Designing a minibinder for a pyridoxamine 5'-phosphate oxidase domain

A tryptophan on a loop is the landmark of this site on the target, a pyridoxamine 5'-phosphate oxidase N-terminal domain-containing protein. Hydrophobic strand residues and a positively charged helix complete the surface. All structures and binding effects here are computed, and none has been checked by experiment.

Target sequence: MSSWETVRPYFARGALAHIATLLPDGAPHSVPVWIGVEGDRLAVFMVEDSRKDRNLQRDPRVALSTTRPDQPLDMATVRGRVVERITGEAAMEVVDRIARLYTGADYDVRSGMAVFFIEPERAWSQDYSG

Starting binder, 84 residues: SSSPASPEDREFLRRVREVLEEAEPEIKDPMLADLLDDLYDLLKNEPNADFAELEHLLRQFAKRVGNPEIAERLEELAEEARRR

Structure prediction before any mutation:
Amino acid sequence: MSSWETVRPYFARGALAHIATLLPDGAPHSVPVWIGVEGDRLAVFMVEDSRKDRNLQRDPRVALSTTRPDQPLDMATVRGRVVERITGEAAMEVVDRIARLYTGADYDVRSGMAVFFIEPERAWSQDYSG
Amino acid sequence: SSSPASPEDREFLRRVREVLEEAEPEIKDPMLADLLDDLYDLLKNEPNADFAELEHLLRQFAKRVGNPEIAERLEELAEEARRR
Repeated sequence: MSSWETVRPYFARGALAHIATLLPDGAPHSVPVWIGVEGDRLAVFMVEDSRKDRNLQRDPRVALSTTRPDQPLDMATVRGRVVERITGEAAMEVVDRIARLYTGADYDVRSGMAVFFIEPERAWSQDYSG
Repeated sequence: SSSPASPEDREFLRRVREVLEEAEPEIKDPMLADLLDDLYDLLKNEPNADFAELEHLLRQFAKRVGNPEIAERLEELAEEARRR
């Protein structure tokens, strides 16, 4: 495993990430997401009361992967768990910080998002490109 | 699961699908894509769709669509789902 300090930058630069979460029956579900770093934790957001919002409240276990935007062999993964959920204006501040990483602008939608903070438990990065 | 959807419900769900397809160009990020996929899953895997869930997700999607005509149509479909 790599240190969190080594892995953190992979998730702080507007590179697309993929999150794996658990469905009610325990099956894995994986989708692309925007990801950010807030202090020593990862942050992800979604529509409040969406299926993903409800599933993460039920089962906090997550896995994340990402690659450098121009080099798919330079990759990082994290296994962790959600440790906090916020909504409202505080959530929108985090949403805007994440959106700026990906688009350079605040998020277009101004309410109705949930933010989850994820504590990394295992982290790994490797650049296999050379 | 319950009995198959009525002809009227099937026609309603078809109209929902048509508006969702028209809204696909509005998707600019994966969080909205995930919400749209949830909506399609409701339409595909539940012939007797959970109309309360459909109403909820339609309203959330409508708030996040930039085209006001499409947003209005989504809100109208959500209200129709609520009545069913």

The binder meets the target through its second and third helices and the loop leading into the second. Each design is made from, and compared with, the best design so far.

Q: Is this binder improved by D29N?

A: It appears not; predicted binding worsens sharply. The binder's loop residue Asp29 touches target Trp34 and Tyr107 and hydrogen-bonds to the latter. With Asn, no reliable complex emerges. The two are similar in size, so the carboxylate probably matters.

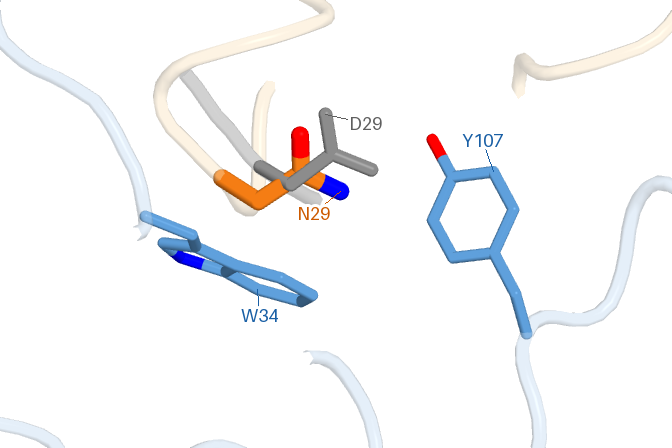
D29N beside target Trp34 and Tyr107, with the old side chain gray, the new one orange and target residues blue. The close-ups each come from a single predicted structure, whose polar contacts are dashed; the text follows the consensus of the predictions, so the two can differ.

Q: May I ask whether R64F is bad news for binding?

A: No, it is predicted to be good news. On binder helix 3, Arg64 lies against target Val47, Val109, Gly112 and Met113 and hydrogen-bonds to the backbone at Ser111 and Gly112. Phe gives up those bonds but keeps the valines and methionine, whose oily surface likely prefers a ring to a charge. R64F is carried forward.

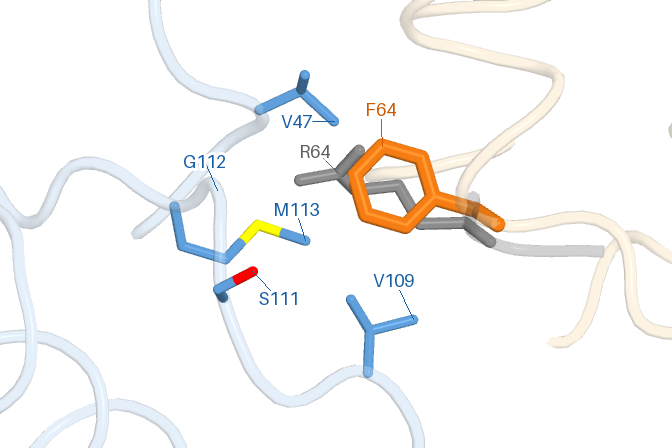
R64F with target Val47, Val109, Ser111, Gly112 and Met113.

Q: True or false: P30L+L32S+E53Y binds less tightly than the best design so far.

A: True, by prediction. In binder helix 2, Pro30 rests on target Pro32, Val33 and Trp34; Leu misses the tryptophan. Ser32 loses the binder's faint touch on target Val47 and Tyr107. In helix 3, Tyr53 trades salt bridges to target Arg51 and Arg54 for contact with Asp49 and Arg54. The binder shifts and its Asp29 disengages, but no single mutation can be blamed.

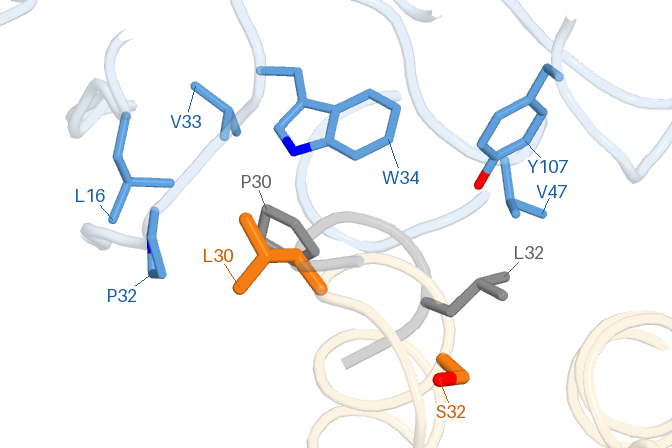
P30L and L32S with target Pro32, Val33, Trp34, Val47 and Tyr107.

Q: What would you expect from P30E+Q60V?

A: Expect much weaker binding, with no dependable placement on the target. Glu puts a charge where binder Pro30 meets nonpolar residues, and Val shortens helix 3's Gln60, which leans on target Val47. Either could be responsible.

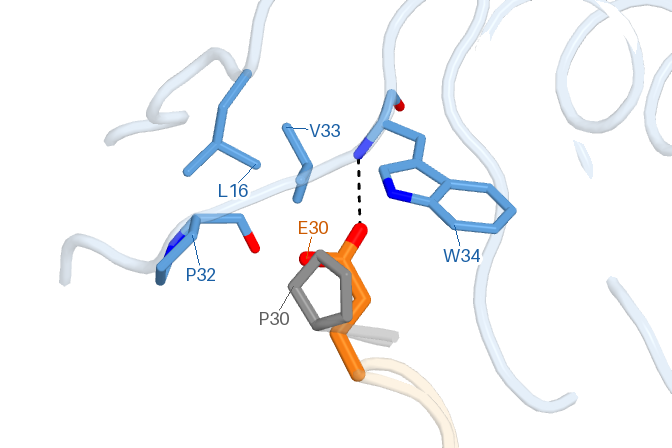
P30E with target Leu16, Pro32, Val33 and Trp34.

Q: Would swapping to M31Y+F64R+E72A improve our hit?

A: No, it is a large predicted setback, and the binding mode becomes uncertain. Binder Met31 nestles against target Val33, Trp34 and Phe45, where Tyr may be too bulky. F64R also undoes the earlier gain, while binder Glu72, on helix 4, has no lasting contact to lose.

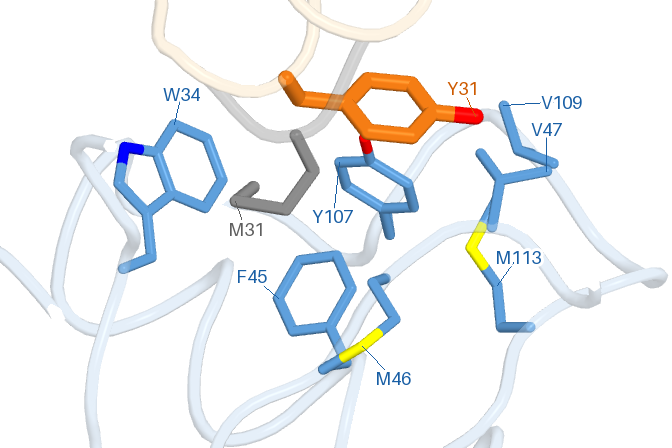
M31Y with target Trp34, Phe45, Met46, Val47 and Tyr107.

Q: Would dropping K28L+L32V+E53G from the panel mean missing a better binder?

A: No, predicted binding falls steeply. Leu28 loses the binder loop's light touch on target Trp34, and Val32 only grazes target Tyr107. Gly53 removes the salt bridges to the target's arginines and may loosen helix 3. The binder moves, pulling its Met31 off target Val33 and Trp34.

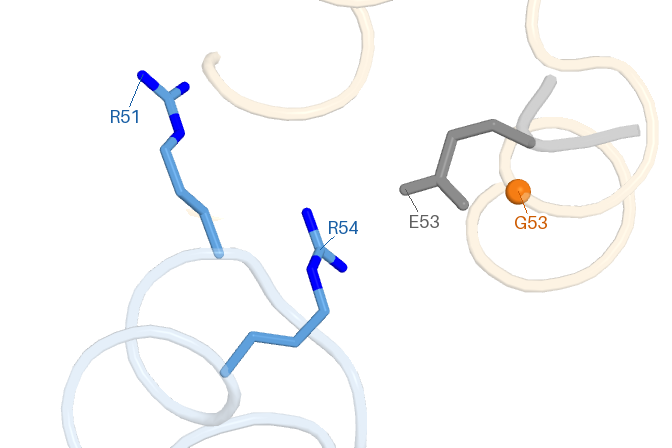
E53G with target Arg51 and Arg54.

Q: Is the binder improved by D34F+Q60L?

A: It appears not; modelled binding is far worse. Replacing Asp34 in binder helix 2 trades a salt bridge to target Lys52 for contact with Pro32. Binder Leu60 keeps target Val47 and adds Ser50. Meanwhile, binder Asp29 and Pro30 lose some packing, so the new contacts may come at the expense of the overall fit.

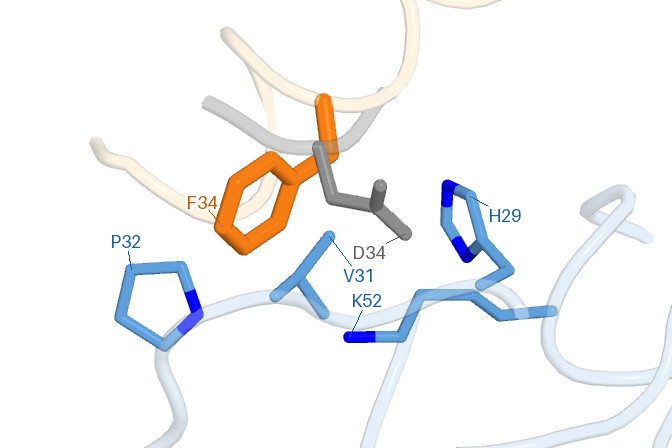
D34F with target His29, Val31, Pro32 and Lys52.

Q: Is P30E alone bad news for binding?

A: Yes, very bad news in the prediction, again with no credible complex. This mutation is thus enough to account for the earlier result with Q60V. A flexible, charged Glu probably cannot replace the compact proline ring against target Pro32, Val33 and Trp34.

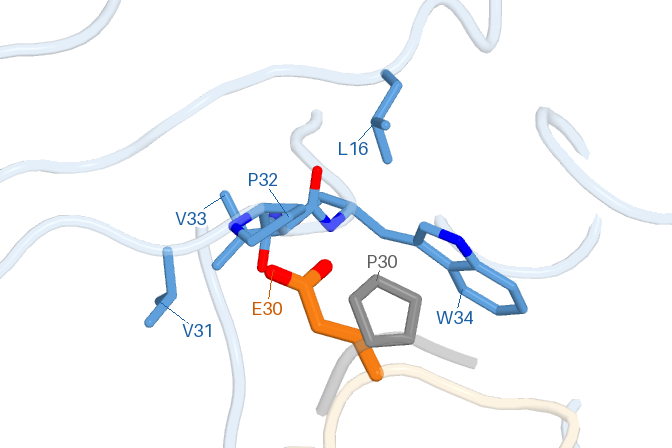
P30E laid onto the earlier design's pose, with target Pro32, Val33 and Trp34.

Q: True or false: M31I binds less tightly than the best design so far.

A: False; predicted binding is roughly equal. Binder Ile31 keeps target Trp34 and Phe45 and exchanges Val33 for Met46 and Met113. One medium-sized hydrophobic side chain seems to serve as well as another. The mutation is not kept.

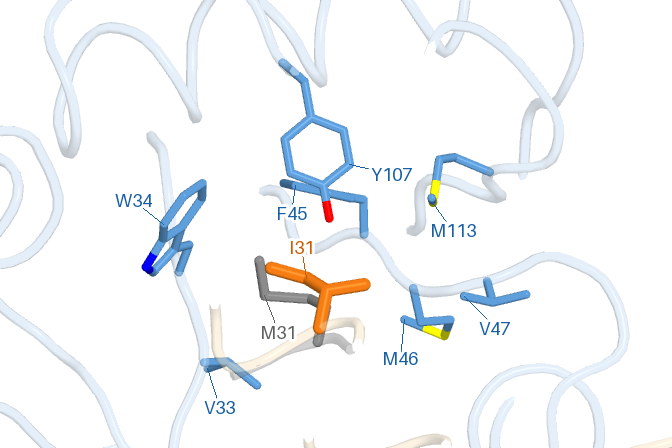
M31I with target Val33, Trp34, Phe45, Met46 and Met113.

Q: What would you expect from F12I+M31I+F64R?

A: Expect weaker binding, likely. Binder position 12, in helix 1, stays clear of the target, and Ile31 still meets target Trp34 and Phe45. Binder Arg64 regains a backbone bond to target Gly112 but loses Met113. Given the single mutations already seen, losing Phe64 is the likeliest cause.

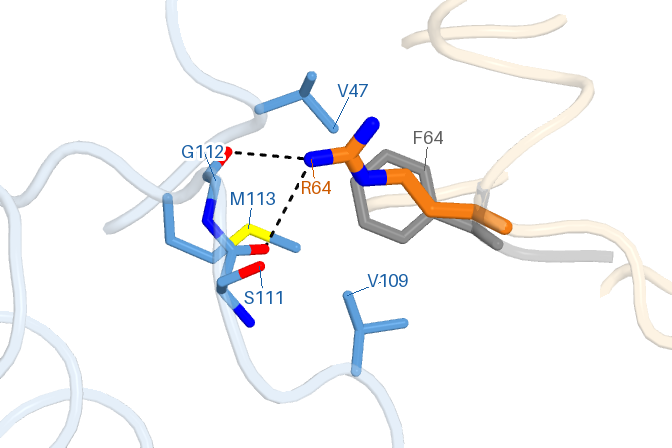
F64R with target Val47, Val109, Gly112 and Met113.

Q: Would swapping to Q60N improve our hit?

A: No, it is predicted to be a lateral change. The binder's shorter amide still rests on target Val47 and adds a hydrogen bond to the Glu48 backbone. An extra bond need not bring a net gain, and Gln stays.

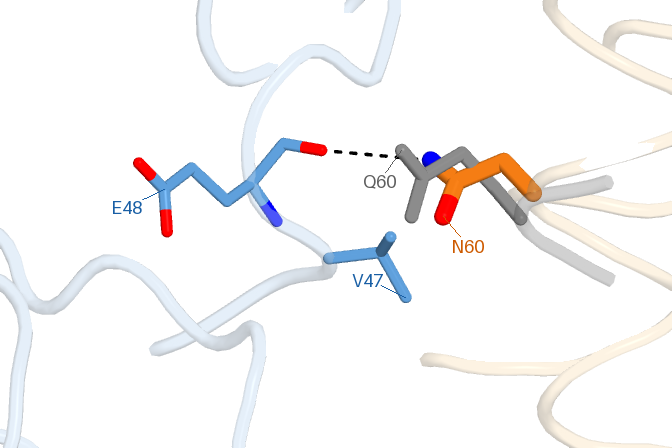
Q60N with target Val47 and Glu48.

Q: Would dropping E53K mean missing a better binder?

A: No, computed binding declines greatly. Binder Glu53 pairs with target Arg51 and Arg54, whereas Lys brings a positive charge close to Arg54. Repulsion plausibly drives the resulting shift, which costs binder Pro30 and Met31 part of their hydrophobic contact.

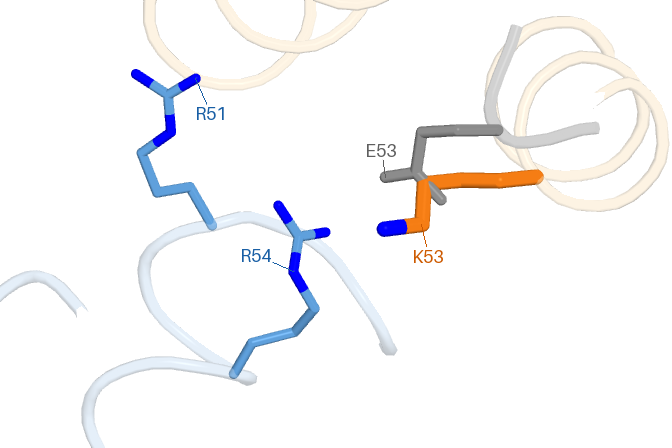
E53K with target Arg51 and Arg54.

Q: Is the binder improved by M31V+L35Y?

A: It appears not; predicted binding worsens. The smaller binder Val31 touches target Phe45 and Met46 but no longer Val33 or Trp34. One helical turn along, Tyr35 keeps Leu's contact with target Val47 and adds Ser50. Lost tryptophan packing may be the cost, though neither mutation is isolated.

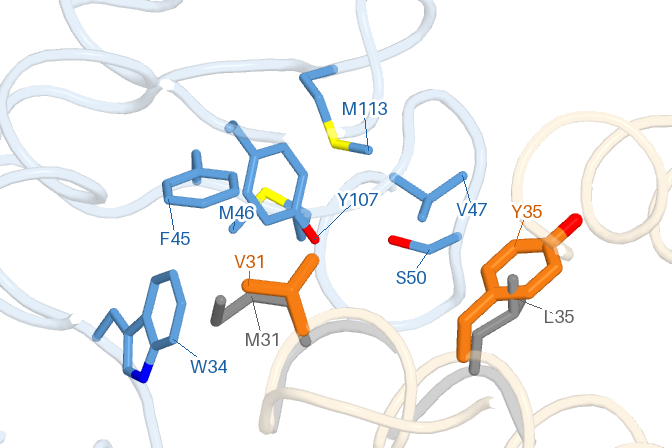
M31V and L35Y with target Trp34, Phe45, Met46, Val47 and Ser50.

Q: May I ask whether D29V+L35W is bad news?

A: Yes, predicted binding is far poorer, and the binder finds no trustworthy position. Val cannot make binder Asp29's side-chain hydrogen bond to target Tyr107, and Trp may crowd target Val47. D29N makes the first a suspect without clearing the second.

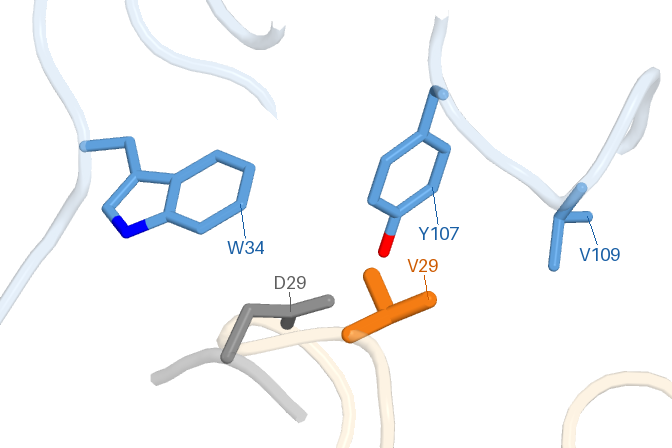
D29V laid onto the earlier design's pose, with target Trp34, Tyr107 and Val109.

Q: True or false: K28R+E53R binds less tightly than the best design so far.

A: True, according to the models. Binder Arg28 loses a marginal contact with target Trp34. Binder Arg53 lies against target Arg54, replacing salt bridges with like charges. As with E53K, the binder shifts and its Met31 leaves target Val33 and Trp34, again suggesting repulsion.

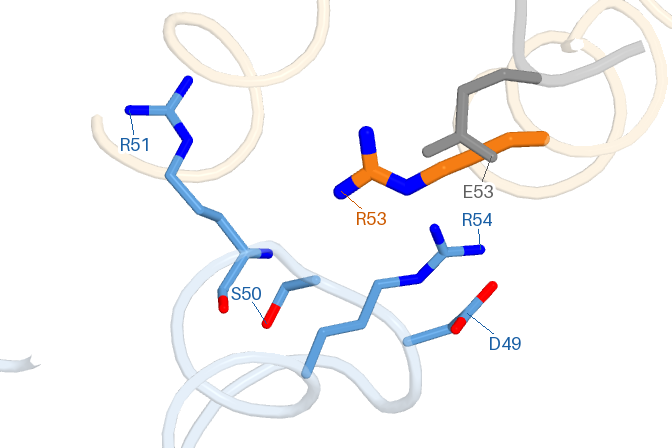
E53R with target Asp49, Ser50, Arg51 and Arg54.

Q: What would you expect from M31I+L32A?

A: Expect stronger binding, probably. Binder Ile31 holds target Trp34 and Phase45's ring, while Ala32 gives up Leu's slight contacts. Binder Asp38 and His56 gain backbone bonds to target Arg51 and Glu48, and binder Lys63 reaches target Val109, though other contacts lapse. M31I alone was neutral, so Ala32 or the pairing likely helps, perhaps by letting the helices settle. Both are carried forward.

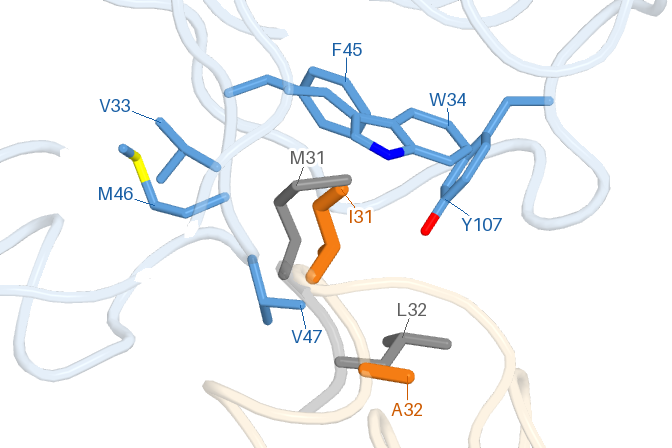
M31I and L32A with target Trp34, Phe45, Val47 and Tyr107.

Q: Would swapping to V16A+E53Q+Q60N improve our hit?

A: Yes, a predicted improvement. Binder position 16, in helix 1, has no steady target contact, and Asn60 stays on target Val47. Binder Gln53 exchanges a salt bridge to target Arg54 for a hydrogen bond to the Asp49 backbone. Binder Asp34 and Asp37 now pair with target Arg51, and binder Leu57 meets target Ser50. Credit cannot be divided, but position 53 evidently need not be acidic. All three are kept.

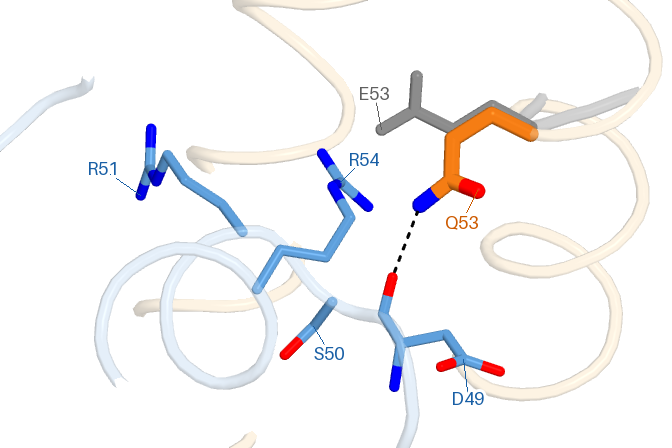
E53Q with target Asp49, Ser50, Arg51 and Arg54.

This design is the best overall. It carries V16A+M31I+L32A+E53Q+Q60N+R64F and is predicted to bind far better than the start, with a confidently modelled interface.

Final binder: SSSPASPEDREFLRRAREVLEEAEPEIKDPIAADLLDDLYDLLKNEPNADFAQLEHLLRNFAKFVGNPEIAERLEELAEEARRR

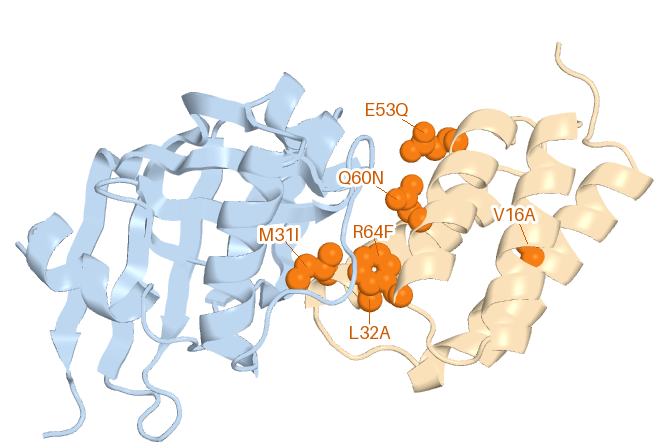
The final complex, with the target pale blue, the binder pale orange and side chains that differ from the start as orange spheres.

The predictions favor a binder with Asp29 bonded to target Tyr107, Pro30 against target Trp34, and Ile or Met at 31 against target Trp34 and Phe45. Binder Phe64 suits the hydrophobic patch of target Val47, Val109 and Met113, with binder Leu35 and an amide at 60 also covering Val47. Ala at binder position 32 does well alongside Ile31.

On the polar side, they favor binder aspartates at 34, 37, 38 and 41 facing target Arg51 and Lys52, with Gln or Glu at 53. Avoid positive charge at binder position 53, Glu at 30 and replacing Asp29. Aromatic residues at binder positions 31, 34 and 35 also look unpromising, though they appear only alongside other mutations.